# Mutating a minibinder against an immunity protein 35 domain

The target is an immunity protein 35 domain-containing protein from Actinomycetes, possibly represented here by a single domain.

Target sequence: MAAERYRADSENGDHVADPSARTLTRLIATLDLADNTFVVIQPDDEDPDWFTSVVLLDPHTYEVERRDQRTSEHGKATMTNPATIAHDLTTWMTSRDLPDQPPRPTHFQNTP

Starting binder sequence: MDMFELLKEIAKRYGLSSSEAFSLLRFYFDFRDRGYFRPYRGSPEAFLRALIEYIEAYPGDPEYFPPDPEEVERILEVLREALQ

Predicted starting complex, target first:
């Protein structure tokens, strides 16, 4: 059994096991255009089924991506508030553990 | 070894820009999602060779991720150096 379910890894090398929405908010809010532009969150597995990422595009604008290979679901959204992003991601990530997949969040583009 | 961490280490070691590093990871995620990753899980060298071949043959997705050709060239250069 793994010691952690999820892992968040930023470009600068920060690594957080089982990040809370509060911790994700901090990781996202500390992104900067010079040398720490993205954070990736995925299951702590050898063969992860999904990932999500947050990329800082401009000082106030983030691109949020979500991809789940089990359902062929993927999507991108442009968002501006780290706390809102973190809560949306936490909801999405925890739904990955349920047998029934939740409806798509309203903030993402439609995908095939 | 975790191949995600391996690629992050390579990106840092060879000085890829943030954009190049993220593009490399995007290629890895696409490669992983297609299931090609599993046979190479235990061999970093075999994984890197397979990833290089995947990137070289990548048809692109102009709606989603049209990687900058200059970034692709730099990524491939770095991955090939890491194999030496």

All structures and binding outcomes here are computed predictions, and none is measured in an assay.

## Design 1: D30→T and D33→S

Introduced into the binder, D30→T and D33→S leave predicted affinity about the same. Both aspartates, in helix 2, form salt bridges with target R67. T30 only grazes that arginine, while S33 hydrogen-bonds to it, and binder R26 no longer sits near its like charge. These changes may offset one another. The starting binder remains the parent sequence.

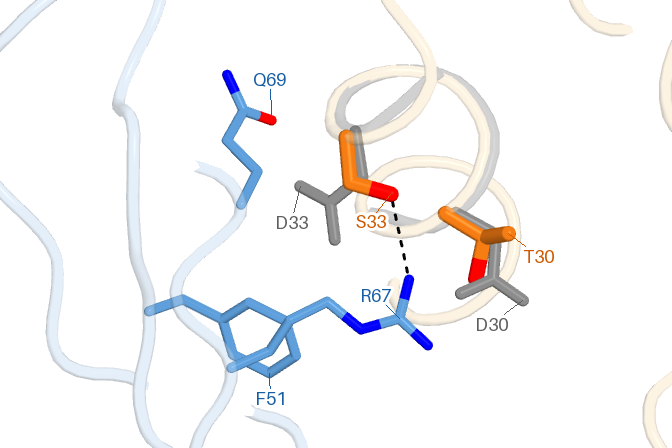
D30→T and D33→S near target F51, R67 and Q69, with old side chains gray, new ones orange and target residues blue. Throughout, dashed lines are the polar contacts of just the one model drawn; a bond that most other predictions lack is treated as absent in the text.

## Design 2: F29→Y and F65→N

In the prediction, F29→Y with F65→N appears to compromise binding. Binder F29, in helix 2, rests against target V40 and F51. Tyrosine keeps those contacts and hydrogen-bonds to target Q42, but binder R32 loses its own bond to Q42, so the hydroxyl may merely displace a partner. Binder loop position 65 only brushes target K76 in either form. Neither mutation is kept.

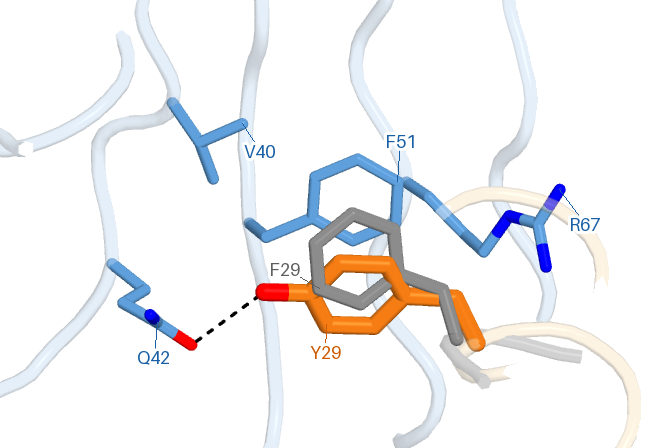
F29→Y beside target V40, Q42, F51 and R67.

## Design 3: K8→N and S18→N

The computed affinity of the K8→N, S18→N variant comes out behind the parent's. Binder K8, in helix 1, originally hydrogen-bonds to the backbone of target S10. Binder S18, in helix 2, bonds to target E11 and touches T37. The variant cannot be placed reliably on the target, so its contacts offer no explanation. The parent sequence stays.

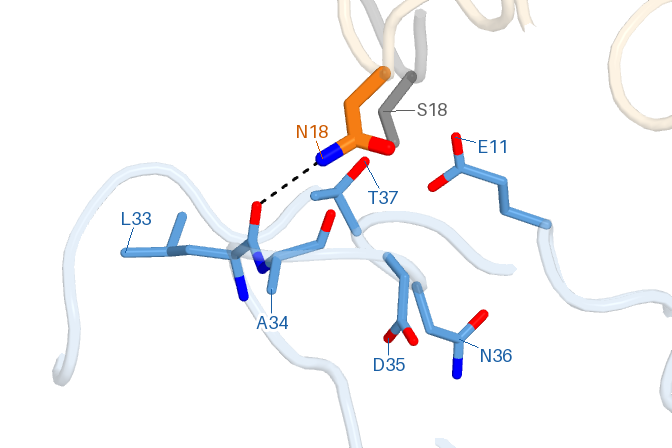
S18→N beside target E11, A34, D35 and T37.

## Design 4: S18→D and F65→L

Per the model, binding after S18→D and F65→L moves downward. The binding geometry is again uncertain. Aspartate would put a negative charge where the binder's serine bonds to the acidic target E11, a plausible source of repulsion. Binder F65 has little target contact to lose, though it may support the fold. Both mutations are dropped.

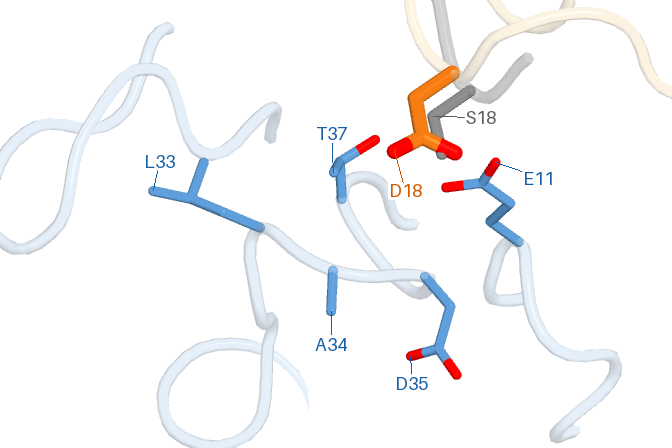
S18→D beside target E11, A34, D35 and T37.

## Design 5: R26→F and D30→Q

Computed against the parent sequence, R26→F with D30→Q is strongly negative for binding. These helix 2 mutations remove the charges that pair binder R26 with target E65 and binder D30 with target R67. No dependable arrangement emerges. Since design 1 tolerates losing the D30 bridge, a nonpolar ring facing charged residues is a reasonable suspect, though unproven. The parent sequence stands.

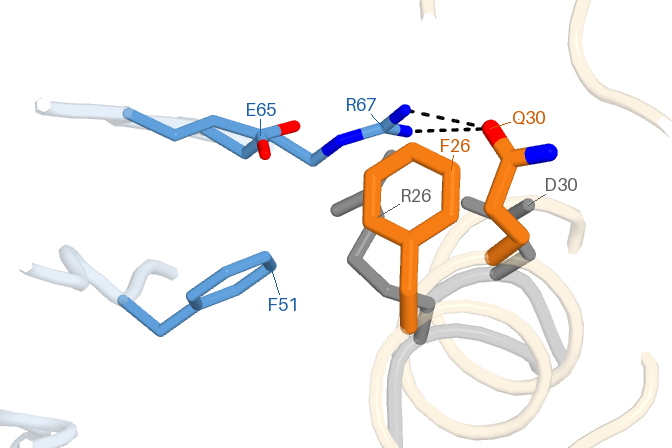
R26→F and D30→Q near target F51, E65 and R67.

## Design 6: S18→N and R38→M

Introducing S18→N and R38→M sharply lowers predicted affinity. Methionine cannot reproduce the salt bridge from binder loop residue R38 to target D47, and the model finds no trustworthy placement. Every design that replaces binder S18 shares this uncertainty, suggesting a preference for serine, although each carries a second mutation. The pair is discarded.

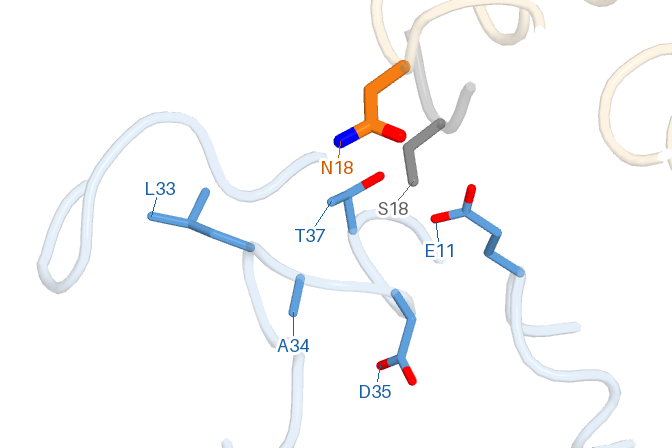
S18→N beside target E11, A34, D35 and T37.

## Design 7: K8→L and F37→Q

In the calculation, K8→L with F37→Q appears to boost binding greatly. Binder position 8 trades its hydrogen bond to the target S10 backbone for contact with target F38. Leucine thus joins binder A21, F22 and L25 around that ring, plausibly extending a hydrophobic cluster.

In the binder's loop, F37 only skims target E46 and D47, whereas Q37 hydrogen-bonds to D47. Each new side chain suits its surroundings, and the credit cannot be divided. This design becomes the parent sequence.

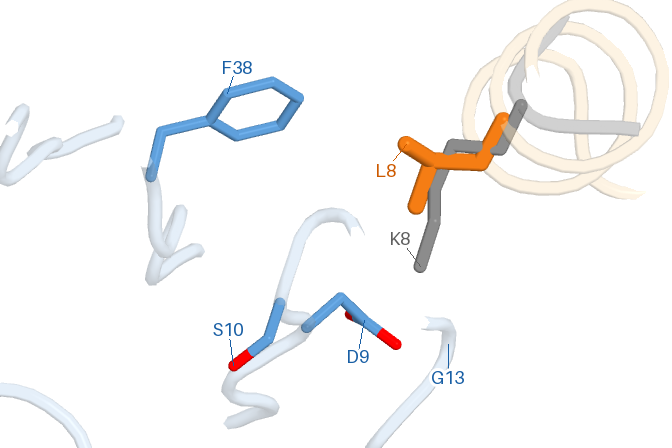
K8→L beside target D9, S10, G13 and F38.

## Design 8: R32→Y and D33→P

The modelled affinity of the R32→Y, D33→P variant falls behind the new parent's. Binder R32 hydrogen-bonds to target Q42 and lies against P48, but tyrosine makes only glancing contact with target P48 and Q69. Proline gives up the salt bridge to target R67 and may distort helix 2. Binder Q37 and R41 also lose their bonds to target D47. Neither mutation is retained.

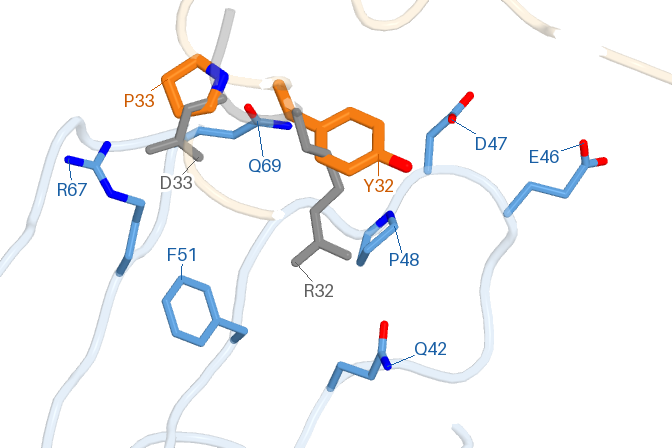
R32→Y and D33→P near target Q42, D47, P48, R67 and Q69.

## Design 9: R32→D and R34→L

Per the model, binding after R32→D and R34→L moves steeply downward. Binder position 32 loses its contacts with target Q42 and P48 and now holds a negative charge near target D47. The bond from binder Q37 to D47 disappears too. Repulsion is a likely contributor, while binder position 34 has no persistent target contact in either form. The parent sequence is unchanged.

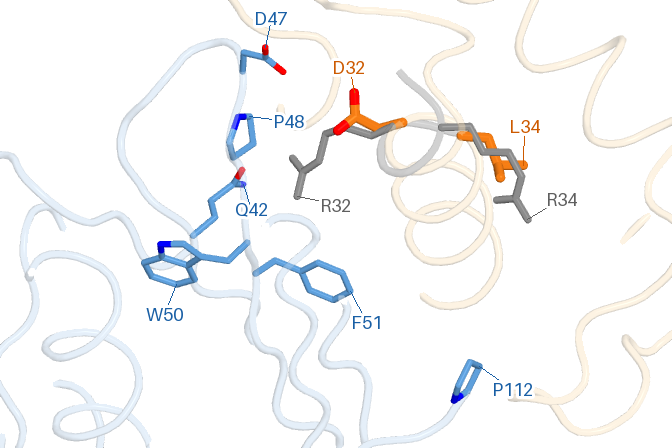
R32→D and R34→L near target Q42, D47, P48 and F51.

## Design 10: E5→W and F29→A

Computed against the parent, E5→W with F29→A is negative for binding. In helix 1, tryptophan lies against target D9 but forfeits the glutamate's salt bridge to target R7. Alanine at binder position 29 touches target R67 and no longer covers V40 and F51. Either the lost charge pair or the lost hydrophobic cover could be responsible. Both mutations are set aside.

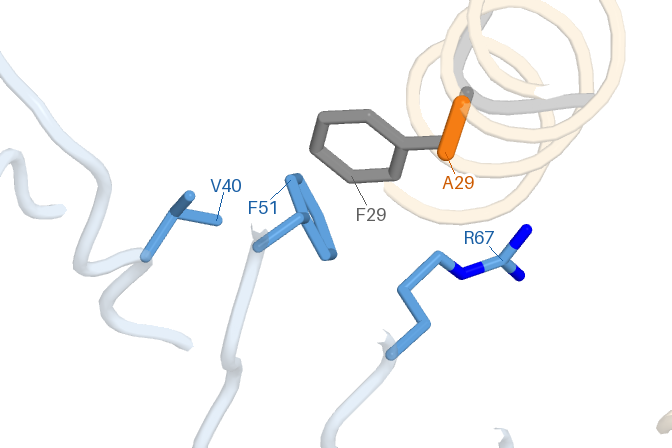
F29→A beside target V40, F51 and R67.

## Design 11: L8→I and L25→E

With L8→I and L25→E in the binder, predicted affinity is compromised. Isoleucine contacts target E11 instead of F38. Binder position 25 still meets target F38, but now with a carboxylate, which is costly to bury. Binder E5 also loses its bridge to target R7, and binder F22 its contact with target S53. The hydrophobic cluster seems disturbed, and both leucines stay.

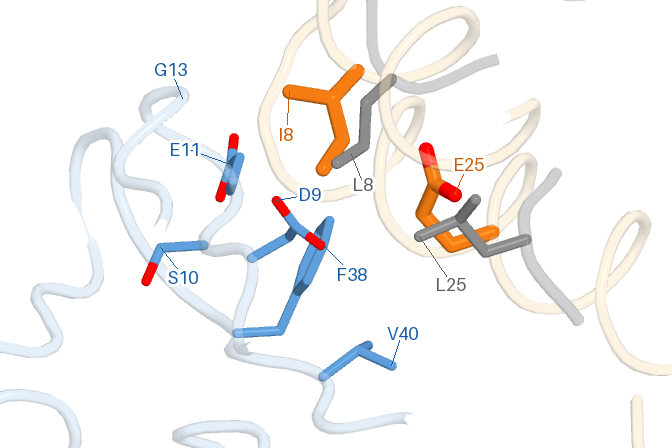
L8→I and L25→E near target S10, E11, F38 and V40.

## Design 12: F4→Y and F22→L

In the prediction, F4→Y with F22→L appears to weaken binding severely. Tyrosine in helix 1 keeps contact with target D9 and V40 and gains a hydrogen bond to the D9 backbone, but loses touch with Q42. Leucine in helix 2 retains target F38 and V55 but misses S53. Poorer surface fit may contribute, although these modest changes hardly explain so large a drop. Both phenylalanines remain.

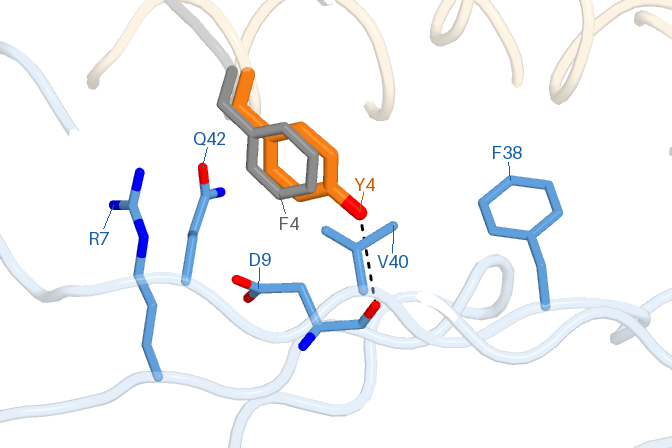
F4→Y beside target R7, D9, F38, V40 and Q42.

## Design 13: A21→W and Y64→T

The computed affinity of the A21→W, Y64→T variant comes out far behind the parent's. Binder A21 sits against target F38, where tryptophan may have no room, and threonine removes the binder loop's aromatic contact with target H74. The model cannot settle on a complex, so crowding remains conjecture. The pair is dropped.

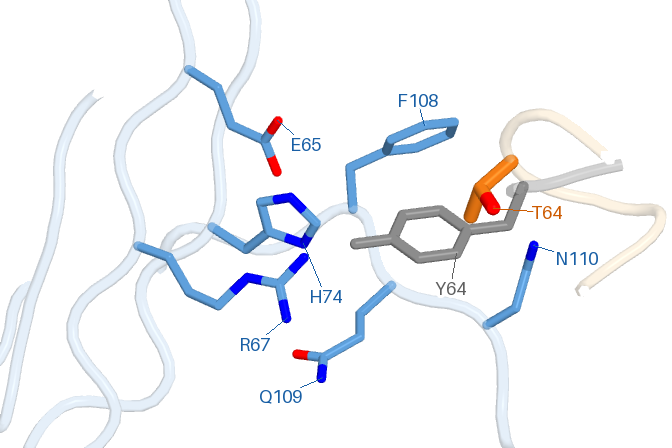
Y64→T near target E65, R67 and H74, with the variant laid onto the earlier design's pose.

## Design 14: Y28→F and D33→E

Per the model, binding after Y28→F and D33→E moves upward. Glutamate preserves the salt bridge to target R67 and also contacts target Q69, plausibly through its longer reach. Binder position 28, also in helix 2, makes no lasting target contact either way, though it could act through the fold. Both mutations enter the parent sequence.

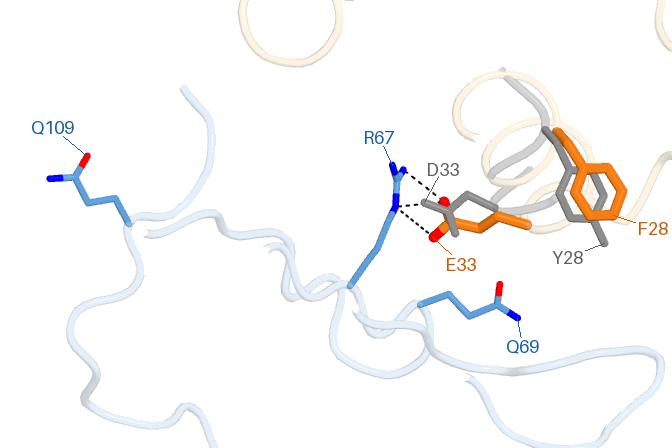
D33→E and Y28→F near target R67 and Q69.

## Design 15: Q37→R and E73→R

Computed against this parent, Q37→R with E73→R is negative for binding. Arginine might seem suited to target D47, yet it scarcely reaches it, and the glutamine's hydrogen bond is lost. Binder R38 and R41 lose their bridges to D47 as binder P39 meets target E46 and D47, suggesting a shifted loop. Binder position 73, in helix 4, has no stable target contact. Neither mutation is kept.

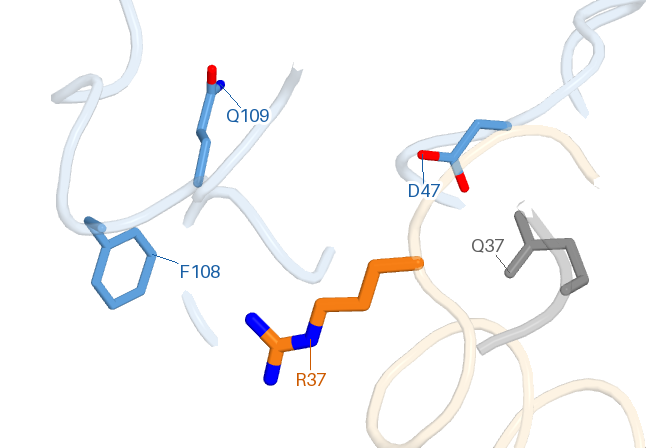
Q37→R near target D47, with the old binder laid onto the new pose.

## Design 16: R26→Q and Y64→S

Introduced together, R26→Q and Y64→S roughly conserve predicted affinity. Binder R26 bridges target E63 and E65 but lies near the positive K76. Glutamine instead hydrogen-bonds to target E65 and R67, avoiding that repulsion. Serine abandons binder Y64's contacts with target E65, H74 and K76. Either the effects cancel or these contacts matter little, which would point toward A21→W in design 13. The parent sequence stays.

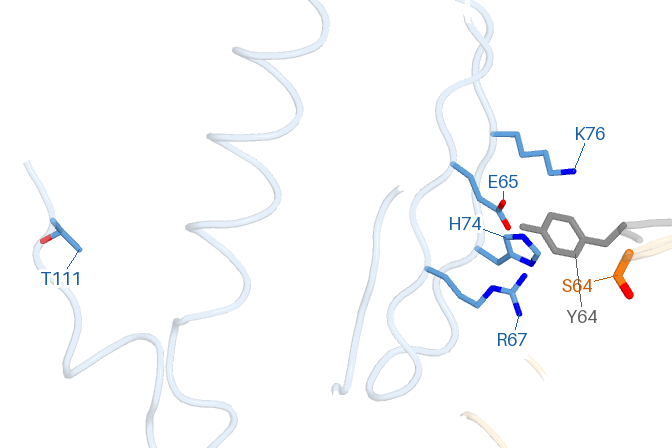
Y64→S near target E65, R67, H74 and K76.

## The resulting binder

The best design overall is design 14, carrying K8→L, Y28→F, D33→E and F37→Q. Its modelled interface is confident, and its predicted binding is far better than the starting binder's.

Final sequence: MDMFELLLEIAKRYGLSSSEAFSLLRFFFDFRERGYQRPYRGSPEAFLRALIEYIEAYPGDPEYFPPDPEEVERILEVLREALQ

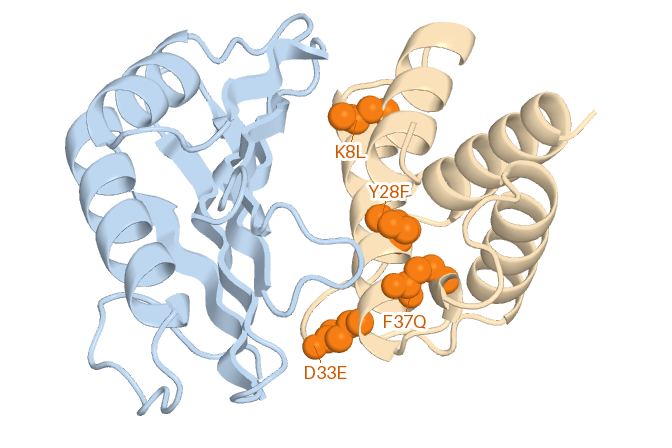
The whole final complex, with the target pale blue, the binder pale orange and side chains that differ from the start as orange spheres.

## What this target wants from a binder

Because mutations come in pairs, preferences at single positions are inferences. The predictions favor nonpolar cover for the target's strands: binder L8, a small A21, F22 and L25 around target F38, and binder F4 and F29 over target V40.

Around this core, they favor matched polar partners. Binder D2 and E5 face target R7, binder S18 bonds to target E11, and binder D30 and E33 meet target R67. Binder R32 bonds to target Q42, while binder Q37, R38 and R41 engage the acidic target loop at E46 and D47. Binder positions 26, 30, 33 and 64 tolerate some neutral polar replacements in the pairs tried.

The predictions disfavor charge or great bulk against target F38, acids near target E11 or D47, proline at binder position 33 and an added arginine at 37. They also give no advantage to the variants that turn binder F4 or F29 into tyrosine, despite the new hydrogen bonds.